# Editing a nanobody against a Clostridium Bro-N domain-containing protein

The target sequence, possibly a single domain of this protein, is: MNNLQIFKNHEFGEIRTIQNENVIWFIGKDVAKCLGYKDTDQSLRNHVDSEDKLTRKIDGAGQSRKMTIINESGLYSLG

The starting binder, a nanobody of 113 residues, is: DVQLVESGGGLVQPGGSLRLSCAASESYFRNRFAAWYRQGPGEQRELVAVITSKGIPFYADSVKGRFTISRDNAKNMVYLLMSNLRPEDTAVYYCNRINSEPWGQGTQVTVSS

The two are predicted to dock like this:
Amino acid sequence: MNNLQIFKNHEFGEIRTIQNENVIWFIGKDVAKCLGYKDTDQSLRNHVDSEDKLTRKIDGAGQSRKMTIINESGLYSLG
Amino acid sequence: DVQLVESGGGLVQPGGSLRLSCAASESYFRNRFAAWYRQGPGEQRELVAVITSKGIPFYADSVKGRFTISRDNAKNMVYLLMSNLRPEDTAVYYCNRINSEPWGQGTQVTVSS
Repeated sequence: MNNLQIFKNHEFGEIRTIQNENVIWFIGKDVAKCLGYKDTDQSLRNHVDSEDKLTRKIDGAGQSRKMTIINESGLYSLG
Repeated sequence: DVQLVESGGGLVQPGGSLRLSCAASESYFRNRFAAWYRQGPGEQRELVAVITSKGIPFYADSVKGRFTISRDNAKNMVYLLMSNLRPEDTAVYYCNRINSEPWGQGTQVTVSS
């Protein structure tokens, strides 16, 4: 069962997550933004290995978009 | 060989407070996000709080305003201060990195009048 869950910090924003079975994935742009990267797409390309990210259709706020999601190794790579 | 030791759980009345501690092998949380999870009876383990390597905390809605995650990187410790506890917070609480193994034994939190 895939559940969208939002984790919040009132100063730094929101990080969306998706649980896929026993694995929690993070929306990459959310993490990059919260970590202070100015160009979030570039940070994901440059720092996150292909095996640690994938593109997934994310339903939220009445809209569905393809977004990059990252695993824990991807989080480590961004930093 | 990774060791994760959760402590600080116990029986507490509704509205009470507890402070959980997580001790890990040196370097386990270095430059990593850390997290607290909980697992209630018959439920899947759920992520309730995350803290970045630089100490920025994020919370699930169910605990926002009541729980505070913190970390001490020099000691490789992670903490969860729980206030205004409710019966639905009853669970075994675990610390870890995200999606990582192994798991510690956890620490039982029971909120009951």

Residues are numbered sequentially along each chain, without antibody-specific numbering. The target site has a strand region, including Phe7, Lys8, Asn9, Ile15 and Ile24, and a helical region, including Val31, Cys34, Leu35, Glu72, Leu75 and Tyr76. The binder's CDR2 and neighbouring framework lie along the strands, CDR1 meets the helices, and CDR3 touches both.

All structures, and all verdicts on whether binding rises, falls or holds, come from computation rather than measurement. Each design edits the best binder so far, called the reference, and is compared with it.

## Design 1: Arg32→Trp/Tyr59→Asp

The predicted binding outcome for Arg32→Trp/Tyr59→Asp is a large loss. In the reference, CDR1's Arg32 forms a salt bridge with target Glu72 and rests on target Tyr76, while CDR2's Tyr59 hydrogen-bonds to target Lys8, backbone to backbone. The variant has no reliable modelled pose. Tryptophan cannot supply the salt bridge, and aspartate may unsettle the CDR2 backbone, but either could be responsible.

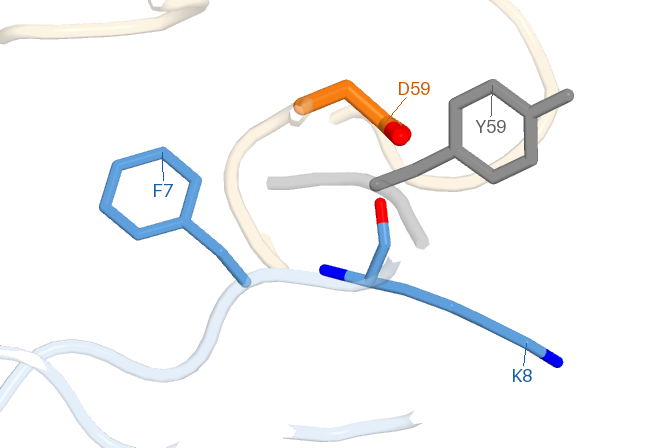
Tyr59→Asp is shown near target Phe7 and Lys8, with the old side chain gray, the new one orange and target residues blue. The close-ups each come from a single predicted structure, whose polar contacts are dashed; the description keeps to bonds found in a majority of the models.

## Design 2: Phe58→Trp/Tyr59→Leu

Predicted engagement of the target wanes with Phe58→Trp/Tyr59→Leu. Binder Phe58, in CDR2, sits against target Phe7, Lys8, Asn9, Ile15 and Cys34. Tryptophan keeps these neighbours and adds target Phe12, and Leu59 preserves the backbone bond to Lys8.

Elsewhere, new backbone hydrogen bonds form to target Gln5, Ile6 and Glu72, but binder Arg32 leaves target Tyr76 and binder Phe33 leaves target Val31 and Leu35. The pair may shift the binder at the expense of its packing on the helices.

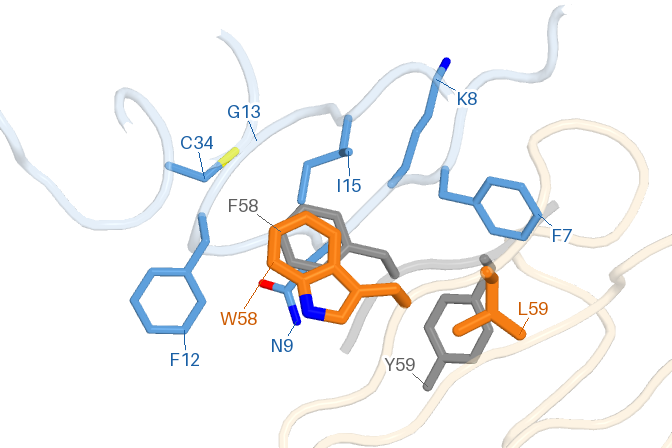
Phe58→Trp/Tyr59→Leu is shown with target Phe7, Lys8, Asn9, Phe12, Ile15 and Cys34.

## Design 3: Arg32→Tyr/Phe33→Pro

When introduced into this binder, Arg32→Tyr/Phe33→Pro is predicted to impair binding severely, and no dependable pose emerges. Tyrosine removes the charge facing target Glu72. Proline replaces the CDR1 ring that covers target Val31, Leu35 and Leu75, and also constrains the loop. Either change could plausibly undo the grip on the helices.

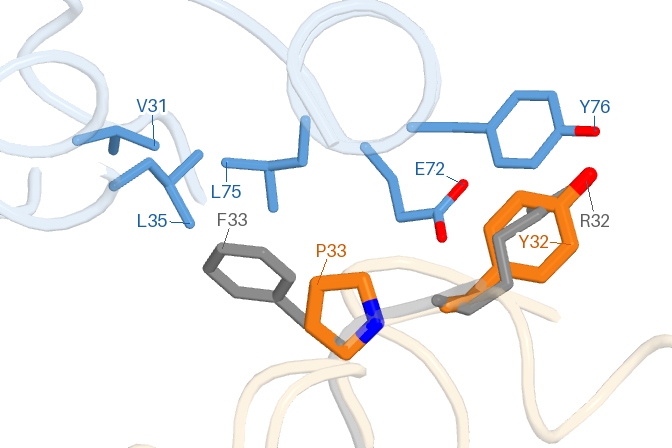
Arg32→Tyr/Phe33→Pro is laid onto the reference pose beside target Val31, Leu35, Glu72, Leu75 and Tyr76.

## Design 4: Arg32→Thr/Ile98→Leu

With Arg32→Thr/Ile98→Leu, the binder is expected to bind much less tightly, and its placement becomes uncertain. Threonine is too short and too neutral to mimic arginine at target Glu72. In CDR3, Ile98 fits against target Phe26, Glu72 and Leu75; leucine is similarly hydrophobic but branches differently. The cost cannot be divided between the edits.

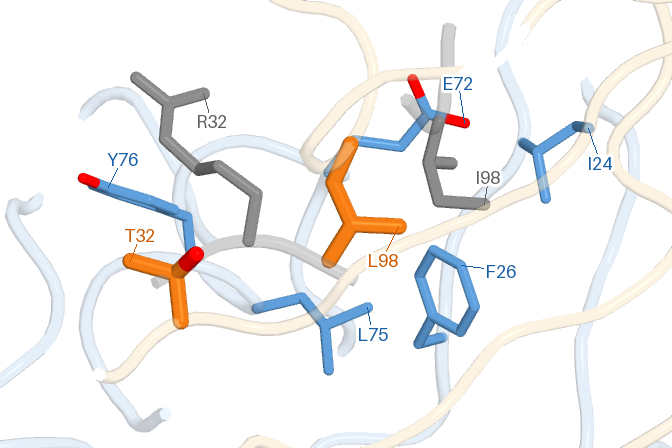
Arg32→Thr/Ile98→Leu is shown with target Phe26, Glu72, Leu75 and Tyr76.

## Design 5: Arg97→Asn

For Arg97→Asn, the computed outcome against the reference is a large loss, with no trustworthy pose. CDR3's Arg97 only grazes target Glu72, so direct contact explains little. Its positive charge may complement that acid at a distance, or its long side chain may support the binder's loops.

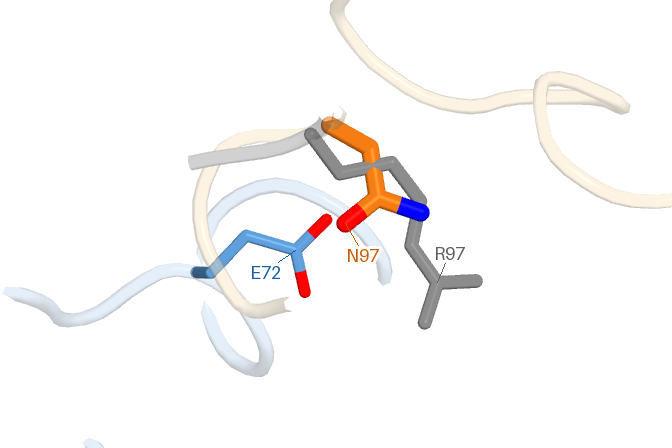
Arg97→Asn is laid onto the reference pose near target Glu72.

## Design 6: Arg32→Leu/Phe58→Met

Modelled engagement falls sharply for Arg32→Leu/Phe58→Met, which finds no settled position on the target. Leucine gives up the salt bridge to target Glu72, and flexible methionine replaces the flat ring beside target Phe7 and Ile15. Every replacement of binder Arg32 has fared badly, which suggests that it matters, although each came with a second edit.

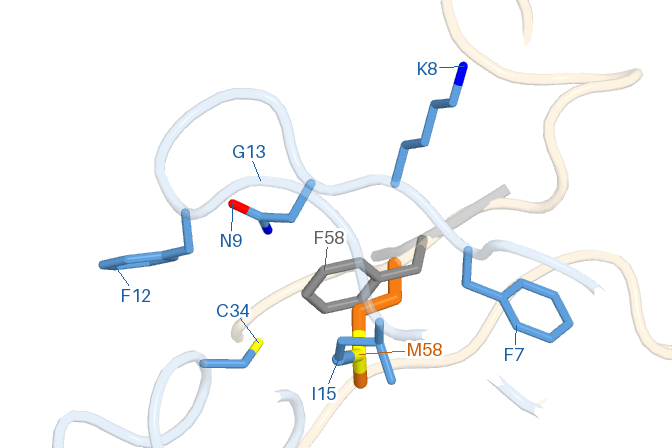
Phe58→Met is shown among target Phe7, Lys8, Asn9, Ile15 and Cys34.

## Design 7: Thr52→Lys/Tyr59→Leu

Introducing Thr52→Lys/Tyr59→Leu is predicted to weaken binding greatly, leaving no credible pose. CDR2's Thr52 lies at the edge of target Leu35, where a long, charged lysine may be hard to accommodate. Binder Leu59 kept its backbone bond to target Lys8 in design 2, so suspicion leans toward the lysine, though neither edit is tested alone.

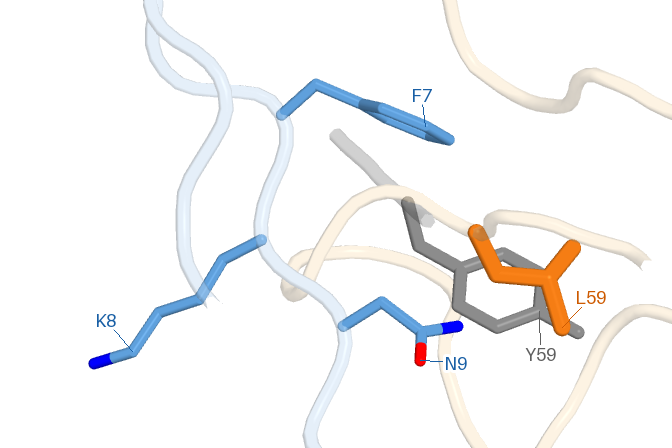
Tyr59→Leu is shown beside target Phe7, Lys8 and Asn9.

## Design 8: Thr52→Ser/Ser53→Ala

With Thr52→Ser/Ser53→Ala, the binder appears in the model to bind more tightly. Ser52 brushes target Leu35 just as threonine did, while Ala53 gives up serine's hydrogen bond to the backbone of target Gly79. Binder Asp61 gains packing on target Lys8, and binder Phe33 loses it on target Val31 and Leu35.

These contacts do not readily explain the gain; smaller side chains may simply let CDR2 settle more easily. Both edits are carried into the new reference.

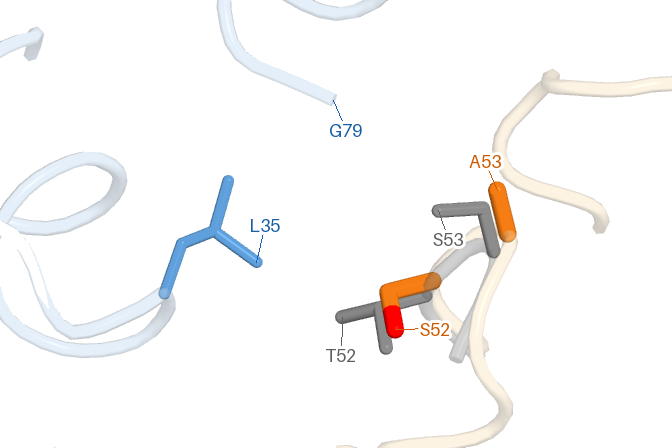
Thr52→Ser/Ser53→Ala is shown with target Leu35 and Gly79.

## Design 9: Pro57→Ile

The predicted result of Pro57→Ile is a large loss, and the complex cannot be modelled with confidence. CDR2's Pro57 hydrogen-bonds through its backbone to target Asn9. Isoleucine has the same carbonyl, so the likelier problem is losing the ring that holds the backbone in shape.

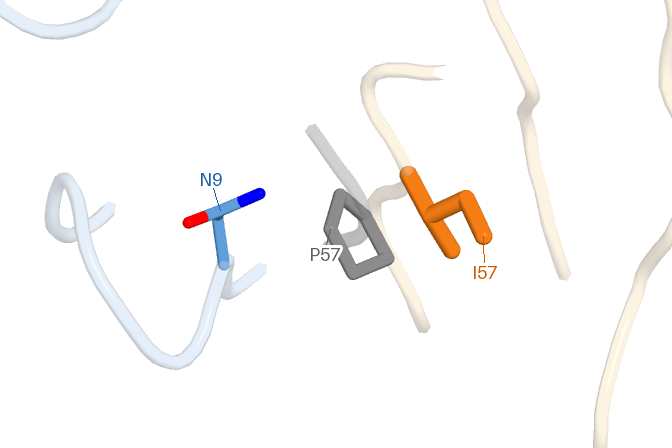
Pro57→Ile is shown next to target Asn9.

## Design 10: Pro57→Leu

Engagement by the Pro57→Leu variant drops steeply in the prediction, again without a reliable pose. Leucine lacks isoleucine's branch near the backbone, yet fares similarly. Together they suggest that proline's geometry positions the bond to target Asn9 and the adjacent binder Phe58 in a way that hydrophobic bulk cannot.

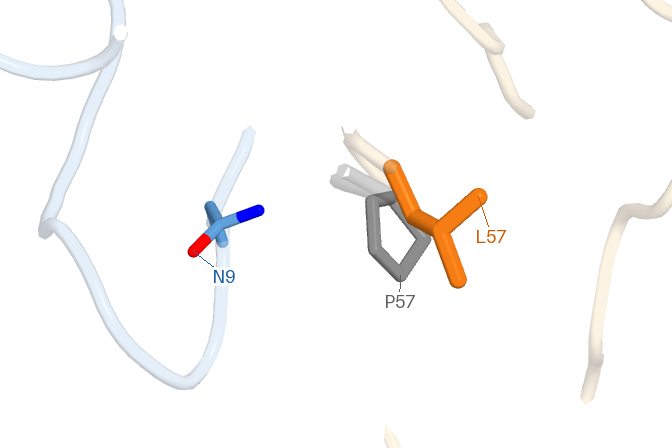
Pro57→Leu is shown next to target Asn9.

## Design 11: Asn31→Tyr

Placed in this binder, Asn31→Tyr improves predicted binding. CDR1's Asn31 packs against target Tyr76, whereas the new tyrosine touches it only lightly. The contacts therefore do not account for the improvement, and there is no basis for claiming aromatic stacking. Tyr31 joins the reference.

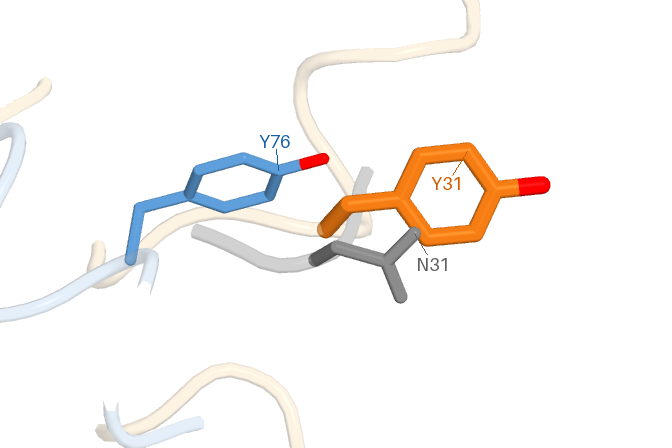
Asn31→Tyr is shown beside target Tyr76.

## Design 12: Phe33→Trp

With Phe33→Trp, the binder is predicted to hold the target more tightly. In the current reference, Phe33 rests on target Leu35 and Leu75. Tryptophan keeps both and extends to target Ile15, Val31 and Gly79. Its larger ring system seems to fill this mostly nonpolar surface more completely, linking the helices to a strand residue. Trp33 is carried forward.

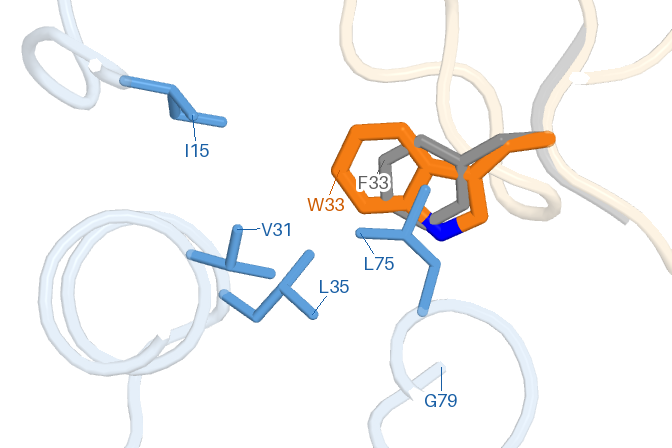
Phe33→Trp is shown among target Ile15, Val31, Leu35, Leu75 and Gly79.

## Design 13: Ala53→Ser

The computed binding outcome for Ala53→Ser is a wash. Alanine only skims target Gly79, and serine restores the hydrogen bond to its backbone. That bond may merely replace one with water. The result hints that binder Ser52 drove the gain in design 8, although CDR1 has changed since then. The reference keeps Ala53.

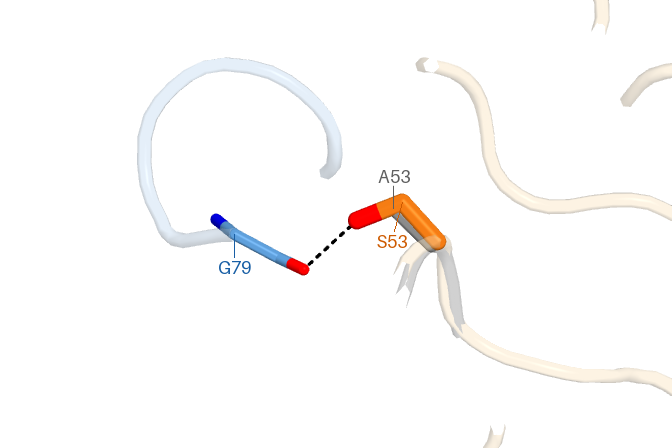
Ala53→Ser is shown near target Gly79.

## Design 14: Phe58→Asp

Predicted engagement collapses with Phe58→Asp, and no convincing pose remains. Aspartate removes the ring that packs on target Phe7, Ile15 and Cys34 and puts a charge in that nonpolar setting. Target Lys8 is nearby but evidently does not compensate. This single edit supports reading binder Phe58 as a hydrophobic anchor.

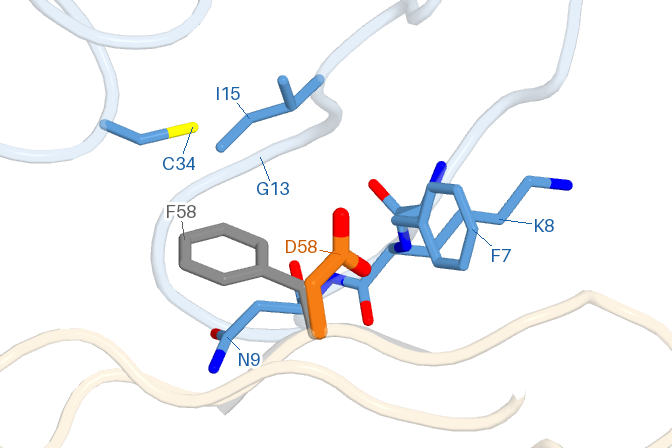
Phe58→Asp is laid onto the reference pose among target Phe7, Lys8, Asn9, Ile15 and Cys34.

## Design 15: Arg97→Lys

When introduced here, Arg97→Lys has little effect on predicted binding. By now the reference's Arg97 forms a salt bridge with target Glu72, which lysine barely reaches. Since asparagine was very costly in an earlier reference, a long, positive side chain seems to matter more than this particular bridge. Arg97 stays.

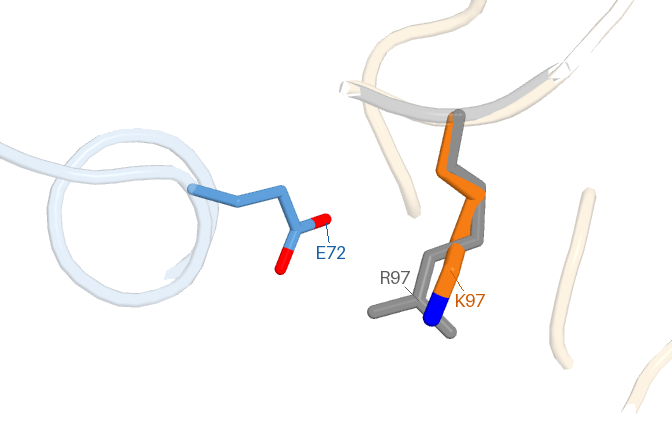
Arg97→Lys is shown near target Glu72.

## Design 16: Tyr31→Lys

With Tyr31→Lys, the binder is expected to bind about as tightly as before. Lysine packs on target Tyr76 more fully than tyrosine does, while binder Trp33 loses contact with target Gly79. Position 31 apparently needs no aromatic ring, but the reference retains Tyr31.

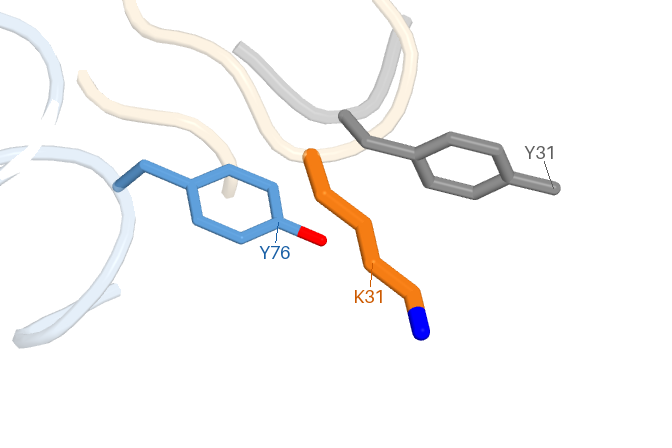
Tyr31→Lys is shown beside target Tyr76.

## Design 17: Trp33→Ala

The modelled outcome for Trp33→Ala is a large loss, with no secure pose. A methyl group cannot cover the surface around target Ile15, Val31, Leu35 and Leu75. Predictions at this position favor tryptophan over phenylalanine and put alanine far behind, consistent with a need for broad hydrophobic packing.

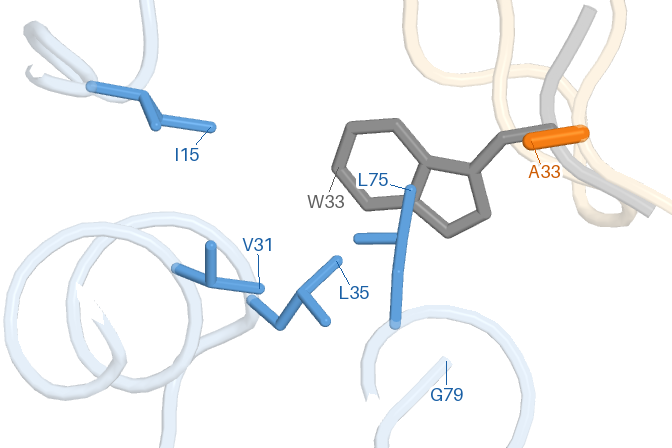
Trp33→Ala is shown among target Ile15, Val31, Leu35, Leu75 and Gly79.

## Design 18: Tyr31→Leu/Phe58→Val

Computed engagement weakens with Tyr31→Leu/Phe58→Val. Leu31, like tyrosine, hardly meets target Tyr76. Val58 keeps target Phe7, Lys8 and Ile15 but no longer reaches Asn9 or Cys34. Binder Trp33 gains a hydrogen bond to the backbone of target Leu75, and binder Ile56 meets target Leu35, while binder Arg97 loses its bridge to target Glu72. Underfilling at position 58 is a plausible cause, though the pair does not isolate it.

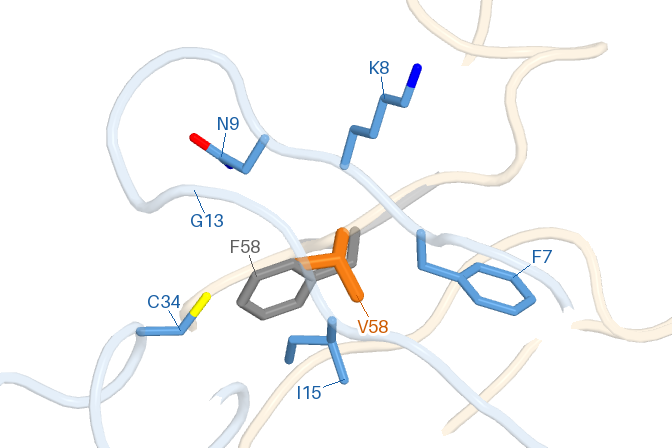
Phe58→Val is shown among target Phe7, Lys8, Asn9, Ile15 and Cys34.

## Design 19: Ser100→Ala

Introducing Ser100→Ala leaves predicted binding essentially unchanged. Neither side chain at this CDR3 position makes lasting contact with the target. Binder Arg97 loses its salt bridge to target Glu72, again suggesting that this bridge is dispensable. The edit is not kept.

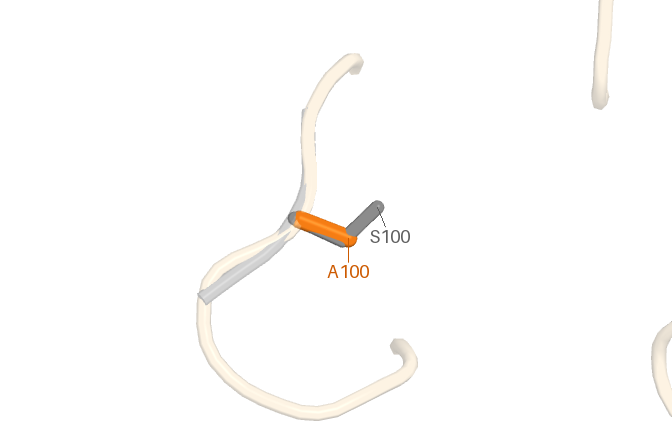
Ser100→Ala is shown, with no target residue close enough to draw.

## The resulting binder

The best binder is design 12, which carries Asn31→Tyr/Phe33→Trp/Thr52→Ser/Ser53→Ala. It is predicted to bind far better than the start, with a confidently modelled interface.

Its sequence is: DVQLVESGGGLVQPGGSLRLSCAASESYFRYRWAAWYRQGPGEQRELVAVISAKGIPFYADSVKGRFTISRDNAKNMVYLLMSNLRPEDTAVYYCNRINSEPWGQGTQVTVSS

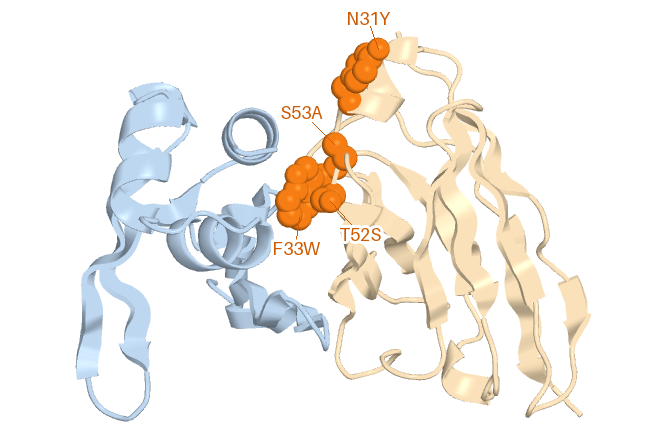
The whole complex is shown with the target pale blue, the binder pale orange and the side chains that differ from the start as orange spheres.

## What this target wants from a binder

The predictions favor two aromatic anchors on the binder: tryptophan at 33, over target Val31, Leu35 and Leu75, and phenylalanine at 58, against target Phe7, Ile15 and Cys34. They also favor proline at 57, probably to shape the stretch that hydrogen-bonds to target Lys8 and Asn9.

Near target Glu72, they favor positive charge: arginine or lysine at binder position 97 and, on evidence from paired edits only, arginine at 32. Binder Ile98 and Asn99 complete the interface around target Ile24 and Phe26, and framework Leu47 and Asp61 meet target Phe7 and Lys8, though none is tested alone. Small residues suit binder positions 52 and 53, tyrosine or lysine suits 31, and serine or alanine serves at 100.

The predictions argue against shrinking either anchor, putting an acid at 58, replacing Pro57 or stripping positive charge from around target Glu72. They give no reason to add a contact for its own sake, since new hydrogen bonds appear in designs that fare no better, or worse.